Interviewer: Which surface does this minibinder cover on its target, a prophage protein from Eubacteriales?

Target: MTDTEFNKLMSMQKHIDDAKIELPLAGEIGKPITVFSDTTTDIFIIDSDRRSTISLEKKKLQERHMNTQERLIRLEIDARPHTNPDGTILSRNHIHVFKEGFGLSYAYDLDSFDGNLFKDLTSFEQVFYDFCEYCNIKYDETEIQGVI

Starting binder: GEAEEALEREIVGVYKELFERRFKRRIRAARAEGGTVTAEEALDEARARLRRIGLKIPLEELREIFLRALEEVAQ

Predicted structure:
Amino acid sequence: MTDTEFNKLMSMQKHIDDAKIELPLAGEIGKPITVFSDTTTDIFIIDSDRRSTISLEKKKLQERHMNTQERLIRLEIDARPHTNPDGTILSRNHIHVFKEGFGLSYAYDLDSFDGNLFKDLTSFEQVFYDFCEYCNIKYDETEIQGVI
Amino acid sequence: GEAEEALEREIVGVYKELFERRFKRRIRAARAEGGTVTAEEALDEARARLRRIGLKIPLEELREIFLRALEEVAQ
């Protein structure tokens, strides 16, 4: 996948079709959420994960492209620090973003990502809304249930 | 190849599940208002979506999905 193809996939308008979705509680893995392009045959999957029983603050979100099986972005909260291929060390709260030739090897600190898009890293529901905004995913017709 | 064809079938399958779910919602909404939805109405909407996104699913297959959705809602 090229950077141009990646940028097209991220910028296209998408929607969640489910009437209700449930984000995982601490200790759980979320059910995959299917996301549909408004104008193409592209399908995306959001994976959500809070499986750690040791760190209740650890949270993961990932967007992948089903048609190519490429991972596009992976957001991690309270994870191990990450070192980019260029040697930059990122905090425990970071987001991996596809880069041509590197896959998800490059990450960025969440605190300042995309003009402070992520408003509250302690609220997984708010993180999910901000994640959808970054991915250009509409969720306004979907009831999103109960997260601590 | 075989892997590419299998993935294409999986993608089409995801859209068929989407249409079945949308058919069920439409049928339930119509029944809640004391009405019905015809196959023609539901299929026209699905065909419009398919045309917009550039995906081809035979009309016969869409009709089968609608009939299955109708039967399942009746339970």
């Amino acid at each position: 996948m090229t950077d141009t193809e990646f940028n097209k996939l991220m910028s296209m308008q998408k929607h969640i079709d489910d009437a209700k979705i449930e984000l995982p509680l601490a200790g759980e893995i979320g059910k995959p959420i299917t996301v549909f392009s408004d104008t193409t045959t592209d399908i995306f999957i959001i994976d959500s994960d809070r499986r750690s029983t040791i760190s209740l603050e650890k949270k993961k979100l990932q967007e992948r492209h089903m048609n190519t099986q490429e991972r596009l972005i992976r957001l991690e909260i309270d994870a191990r620090p990450h070192t980019n291929p260029d040697g930059t060390i990122l905090s425990r709260n970071h987001i991996h973003v596809f880069k041509e030739g590197f896959g998800l090897s490059y990450a960025y600190d969440l605190d300042s990502f995309d003009g402070n898009l992520f408003k509250d890293l302690t609220s997984f529901e708010q993180v999910f809304y901000d994640f959808c905004e970054y991915c250009n995913i509409k969720y306004d017709e979907t009831e999103i249930q109960g997260v601590i | 190849g075989e892997a590419e064809e299998a993935l294409e079938r999986e993608i089409v399958g995801v859209y068929k599940e989407l249409f079945e779910r949308r058919f069920k919602r439409r049928i339930r909404a119509a029944r809640a208002e004391g009405g019905t939805v015809t196959a023609e109405e539901a299929l026209d909407e699905a065909r419009a979506r398919l045309r917009r996104i550039g995906l081809k699913i035979p009309l016969e297959e869409l009709r089968e999905i609608f009939l299955r959705a109708l039967e399942e809602v009746a339970q």

Designer: It covers the target's strand residues Phe36 and Ile43, with loops around Asp17, Thr40 and Met66. All structures and binding outcomes here come from computation, not measurement.

Interviewer: True or false: methionine in place of the binder's Leu18 weakens binding.

Designer: False, predicted binding is stronger. Both side chains, in the first helix, rest against the target's Asp17 and Phe36, but flexible methionine may fit better. The binder's Arg21 also gains a salt bridge to target Asp18. The swap joins the parent sequence, our best design so far.

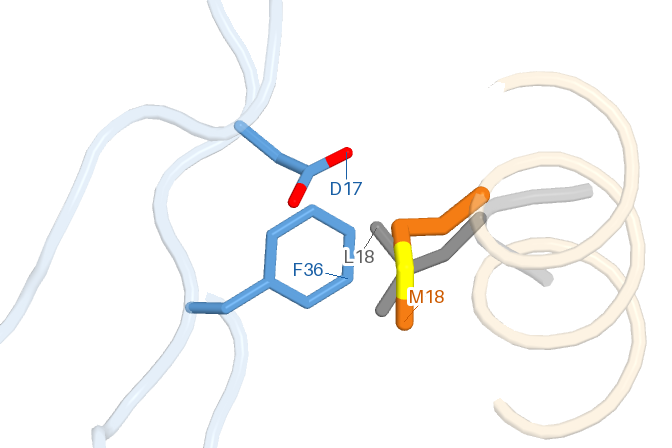
Methionine (orange) in place of Leu18 (gray), beside target Asp17 and Phe36 (blue). Only one of the repeated predictions is pictured each time, with dashes for its possible hydrogen bonds; the text follows the consensus of the predictions, so the two can differ.

Interviewer: Would lysine in place of the binder's Val14 outcompete the parent sequence?

Designer: No, it is predicted to lose. Lysine keeps valine's contacts with the target's Phe36, Ile43 and Met66, but probably pays for bringing charge to this greasy patch.

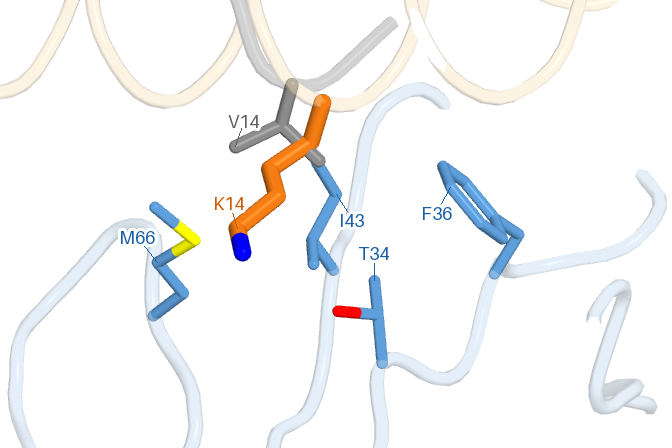
Lysine in place of Val14, near target Phe36, Ile43 and Met66.

Interviewer: If built, would a binder with tyrosine in place of Ile53 beat the parent sequence?

Designer: It is expected to fall far short. Isoleucine, in the second helix, sits against the target's Thr39 and Thr40. Tyrosine only grazes that loop and its surroundings, suggesting the ring is too bulky to settle.

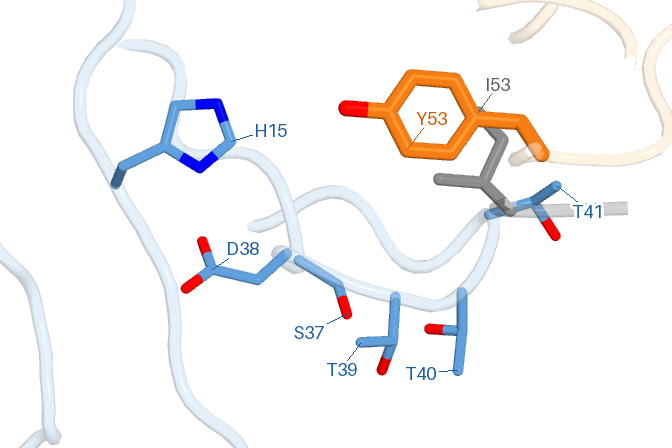
Tyrosine in place of Ile53, near target His15 and Ser37 through Thr41.

Interviewer: My colleague thinks histidine in place of the binder's Arg52 binds more poorly. Is that true?

Designer: No, predicted binding is comparable. Arginine skims the target's Thr39, and histidine leans on it more fully. The binder's Arg49 shifts its hydrogen bonding from target His15 to the backbone of Ser37 and Asp38. With no net benefit, Arg52 stays.

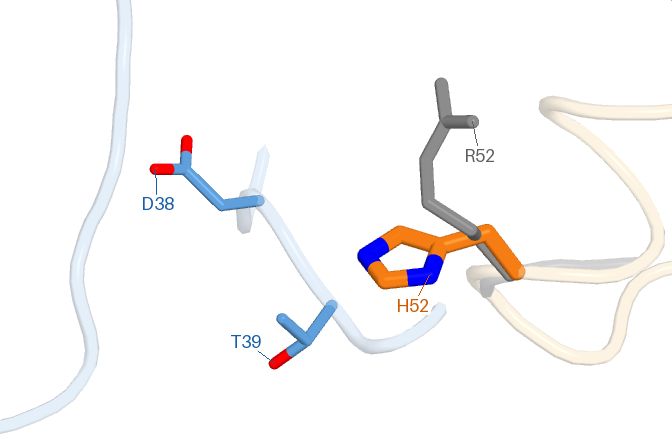
Histidine in place of Arg52, near target Asp38 and Thr39.

Interviewer: Is asparagine in place of the binder's Ile11 a help, a hindrance or neither?

Designer: A large predicted hindrance. From the first helix, isoleucine reaches the target's Ile43 and Asn67. Asparagine keeps only Ile43, likely a poor partner for a polar amide.

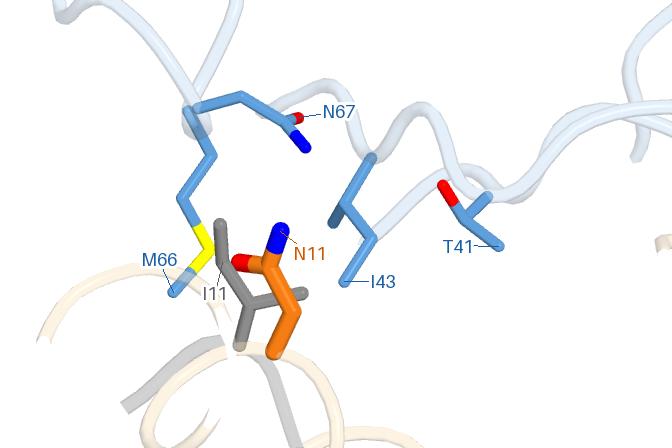
Asparagine in place of Ile11, near target Ile43 and Asn67.

Interviewer: True or false: glutamate in place of the binder's Leu55 strengthens binding.

Designer: False, modelled binding gets much weaker. This loop leucine lies against the target's Thr41, while glutamate finds no lasting contact. Its charge probably favors water over the threonine.

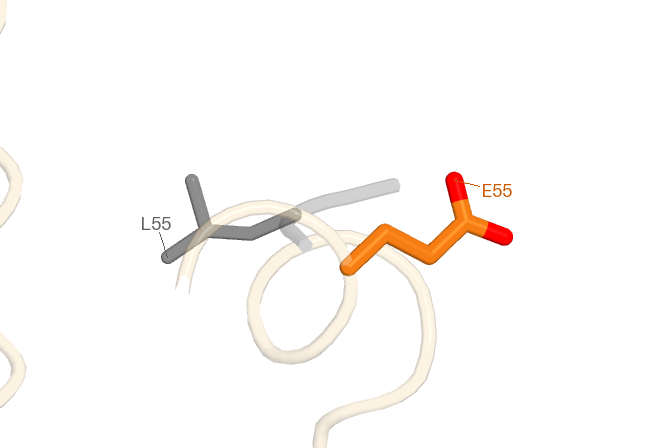
Glutamate in place of Leu55, with the old binder laid onto the new pose and no target residue close enough to draw.

Interviewer: True or false: phenylalanine in place of the binder's Leu55 makes it a weaker binder.

Designer: True, it is predicted to be weaker. The ring still meets the target's Thr41, but the binder's Arg49 loses its hydrogen bond to target His15. Shape seems to matter alongside hydrophobicity.

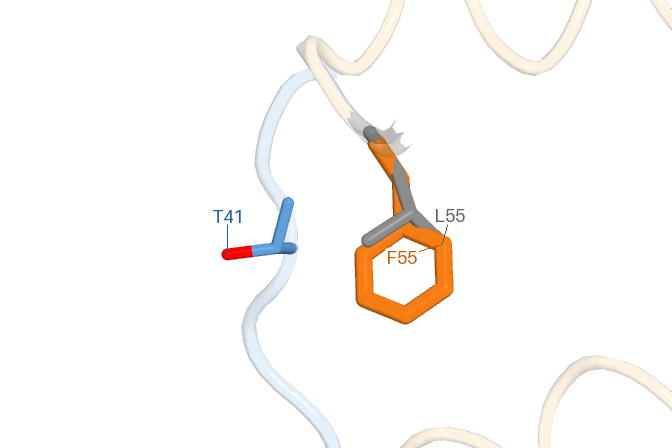
Phenylalanine in place of Leu55, beside target Thr41.

Interviewer: Would aspartate in place of the binder's Tyr15 outcompete the parent sequence?

Designer: No, it is predicted to lose heavily. Tyrosine extends from the first helix across the target's Phe36, Thr41 and Ile43. With aspartate, no reliable binding arrangement emerges. Presumably a short, charged group cannot replace that broad ring.

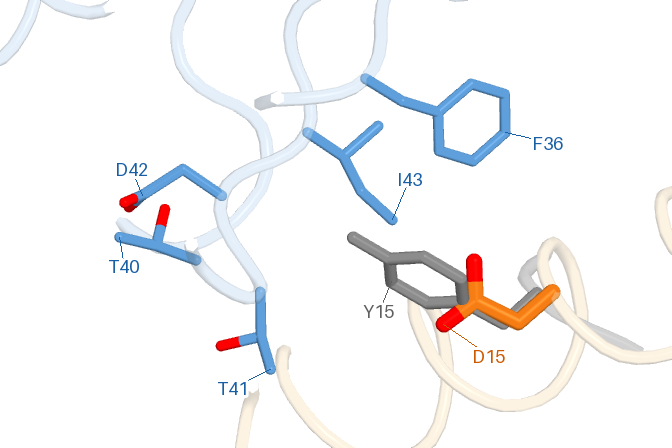
Aspartate in place of Tyr15, laid onto the earlier design's pose, near target Phe36, Thr41 and Ile43.

Interviewer: Suppose we built the binder with leucine in place of Ile53. Would it beat the parent sequence?

Designer: No, it is expected to trail far behind. Leucine keeps the target's Thr40 but loses Thr39, and the binder's Arg49 lets go of target His15. Leucine matches isoleucine in size but branches farther from the backbone, which may spoil the fit.

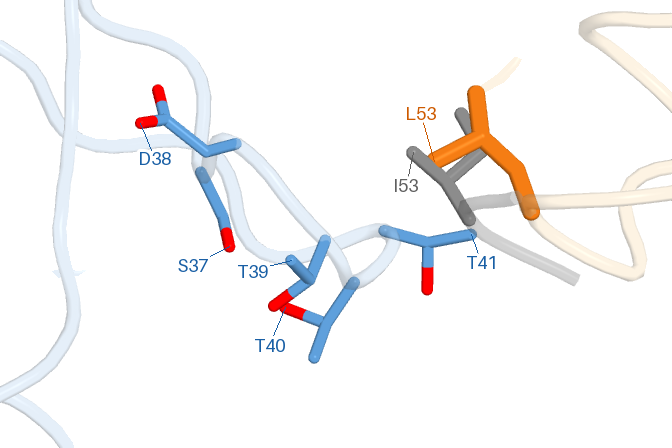
Leucine in place of Ile53, near target Thr39 and Thr40.

Interviewer: Is my colleague right that histidine in place of the binder's Leu55 binds more poorly?

Designer: Yes, much more poorly in the prediction. Histidine touches the target's Thr41 just as leucine does, so contacts don't explain it. A polar ring may suit the threonine's methyl group less well.

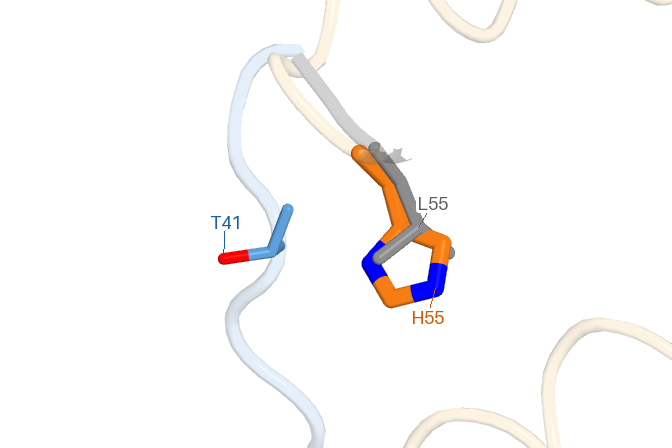
Histidine in place of Leu55, beside target Thr41.

Interviewer: What is your verdict on valine in place of the binder's Ile53?

Designer: A predicted help. Valine holds the target's Thr39 and Thr40 with one carbon fewer, perhaps letting the helices settle more comfortably. The binder's Ile11 moves from target Asn67 to Thr41, which binder Tyr15 leaves, and binder Arg25 reaches target Ala19. The parent sequence now carries Met18 and Val53.

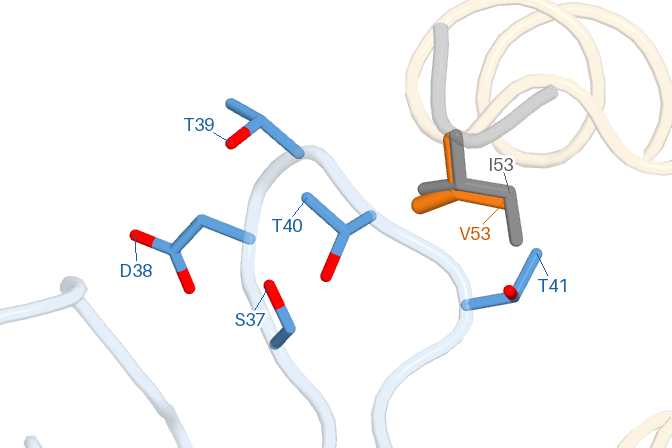
Valine in place of Ile53, near target Thr39 and Thr40.

Interviewer: True or false: alanine in place of the binder's Val14 improves binding.

Designer: False, predicted binding drops sharply. Alanine retains the target's Phe36 but loses Ile43 and Met66, probably leaving a gap that valine fills.

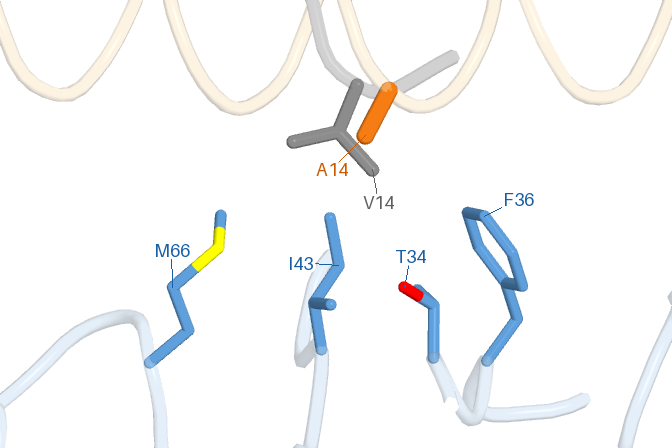
Alanine in place of Val14, near target Phe36, Ile43 and Met66.

Interviewer: True or false: valine in place of the binder's Arg49 weakens binding.

Designer: False, predicted binding barely shifts. From the second helix, arginine hydrogen-bonds to the target's His15 and forms a salt bridge with Asp17. Valine makes no consistent contact, so those links appear dispensable, and losing the His15 bond is unlikely to explain earlier setbacks alone. The parent sequence keeps Arg49.

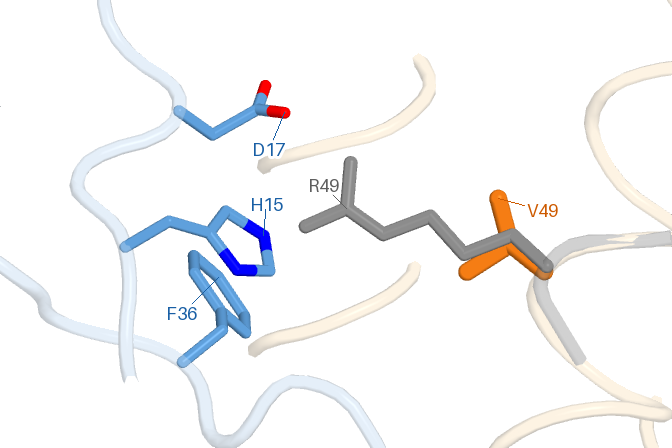
Valine in place of Arg49, near target His15, Asp17 and Phe36.

Interviewer: Would isoleucine in place of the binder's Met18 outcompete the parent sequence?

Designer: No, it is expected to lose by a wide margin. It still contacts the target's Asp17 and Phe36, but binder Arg25 loses its hold on Asp17, and binder Tyr15 leaves target Ile43. Branching next to the backbone, absent in leucine and methionine, may disturb these neighbors.

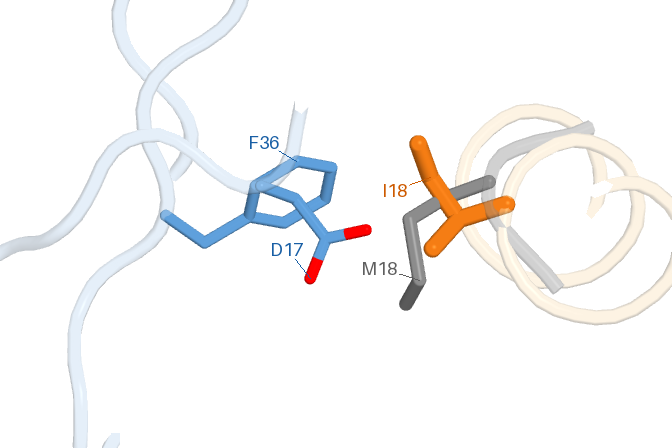
Isoleucine in place of Met18, beside target Asp17 and Phe36.

Interviewer: Once built, would a binder with arginine in place of Leu55 beat the parent sequence?

Designer: No, predictions put it far behind. Arginine only brushes the target's Thr41, where leucine sits firmly, and binder Ile11 loses that threonine too. Positive charge seems no more welcome than negative.

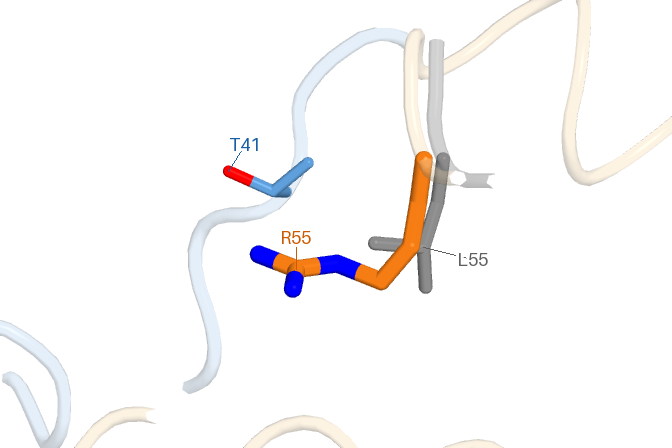
Arginine in place of Leu55, near target Thr41.

Interviewer: With Val53 now present, my colleague thinks glutamate in place of the binder's Leu55 binds more poorly. Is that so?

Designer: Yes, predicted binding is again far weaker. The hold on the target's Thr41 disappears from this position, and the binder's Leu7 and Glu10 lose target Asn67 and Met66, respectively. The disturbance appears to spread beyond the loop.

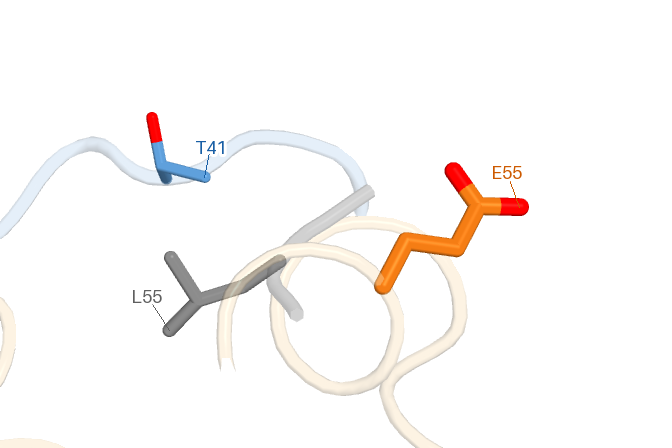
Glutamate in place of Leu55, near target Thr41.

Interviewer: Does proline in place of the binder's Met18 help, hinder or do neither?

Designer: It is predicted to hinder greatly. Methionine lies against the target's Asp17 and Phe36, whereas the proline variant cannot be placed with confidence. Lacking a backbone amide hydrogen, proline likely disrupts the first helix.

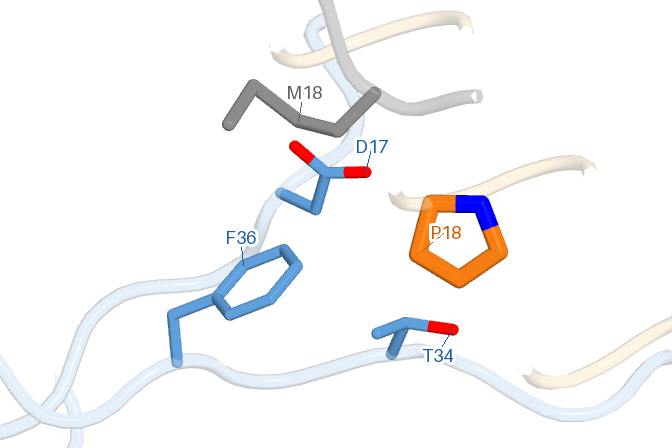
Proline in place of Met18, near target Asp17, Thr34 and Phe36.

Interviewer: Which design comes out best overall?

Designer: The one with methionine in place of Leu18 and valine in place of Ile53. Its interface is confidently modelled, and its predicted binding is far better than the starting binder's.

Final binder: GEAEEALEREIVGVYKEMFERRFKRRIRAARAEGGTVTAEEALDEARARLRRVGLKIPLEELREIFLRALEEVAQ

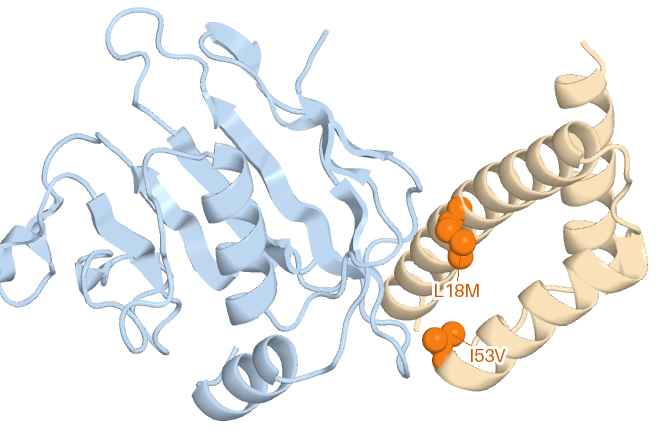
The final complex, with the target pale blue, the binder pale orange and the changed side chains as orange spheres.

Interviewer: What does this target want from a binder?

Designer: The predictions favor closely fitted, largely nonpolar side chains. The binder's Ile11, Val14 and Tyr15 cover the patch around target Phe36 and Ile43, with flexible Met18 alongside. Against the target's Thr39 to Thr41 loop, they favor small, branched valine at binder position 53 and leucine at 55. The binder's Arg21, Arg22 and Arg25 pair with target Asp17 and Asp18, though no trial tests them directly, while Arg49 and Arg52 each tolerate the swap tried.

In the binder, the predictions argue against charge at 14, 15 or 55, a polar amide at 11, shrinking 14, isoleucine or proline at 18, leucine or tyrosine at 53, and rings at 55.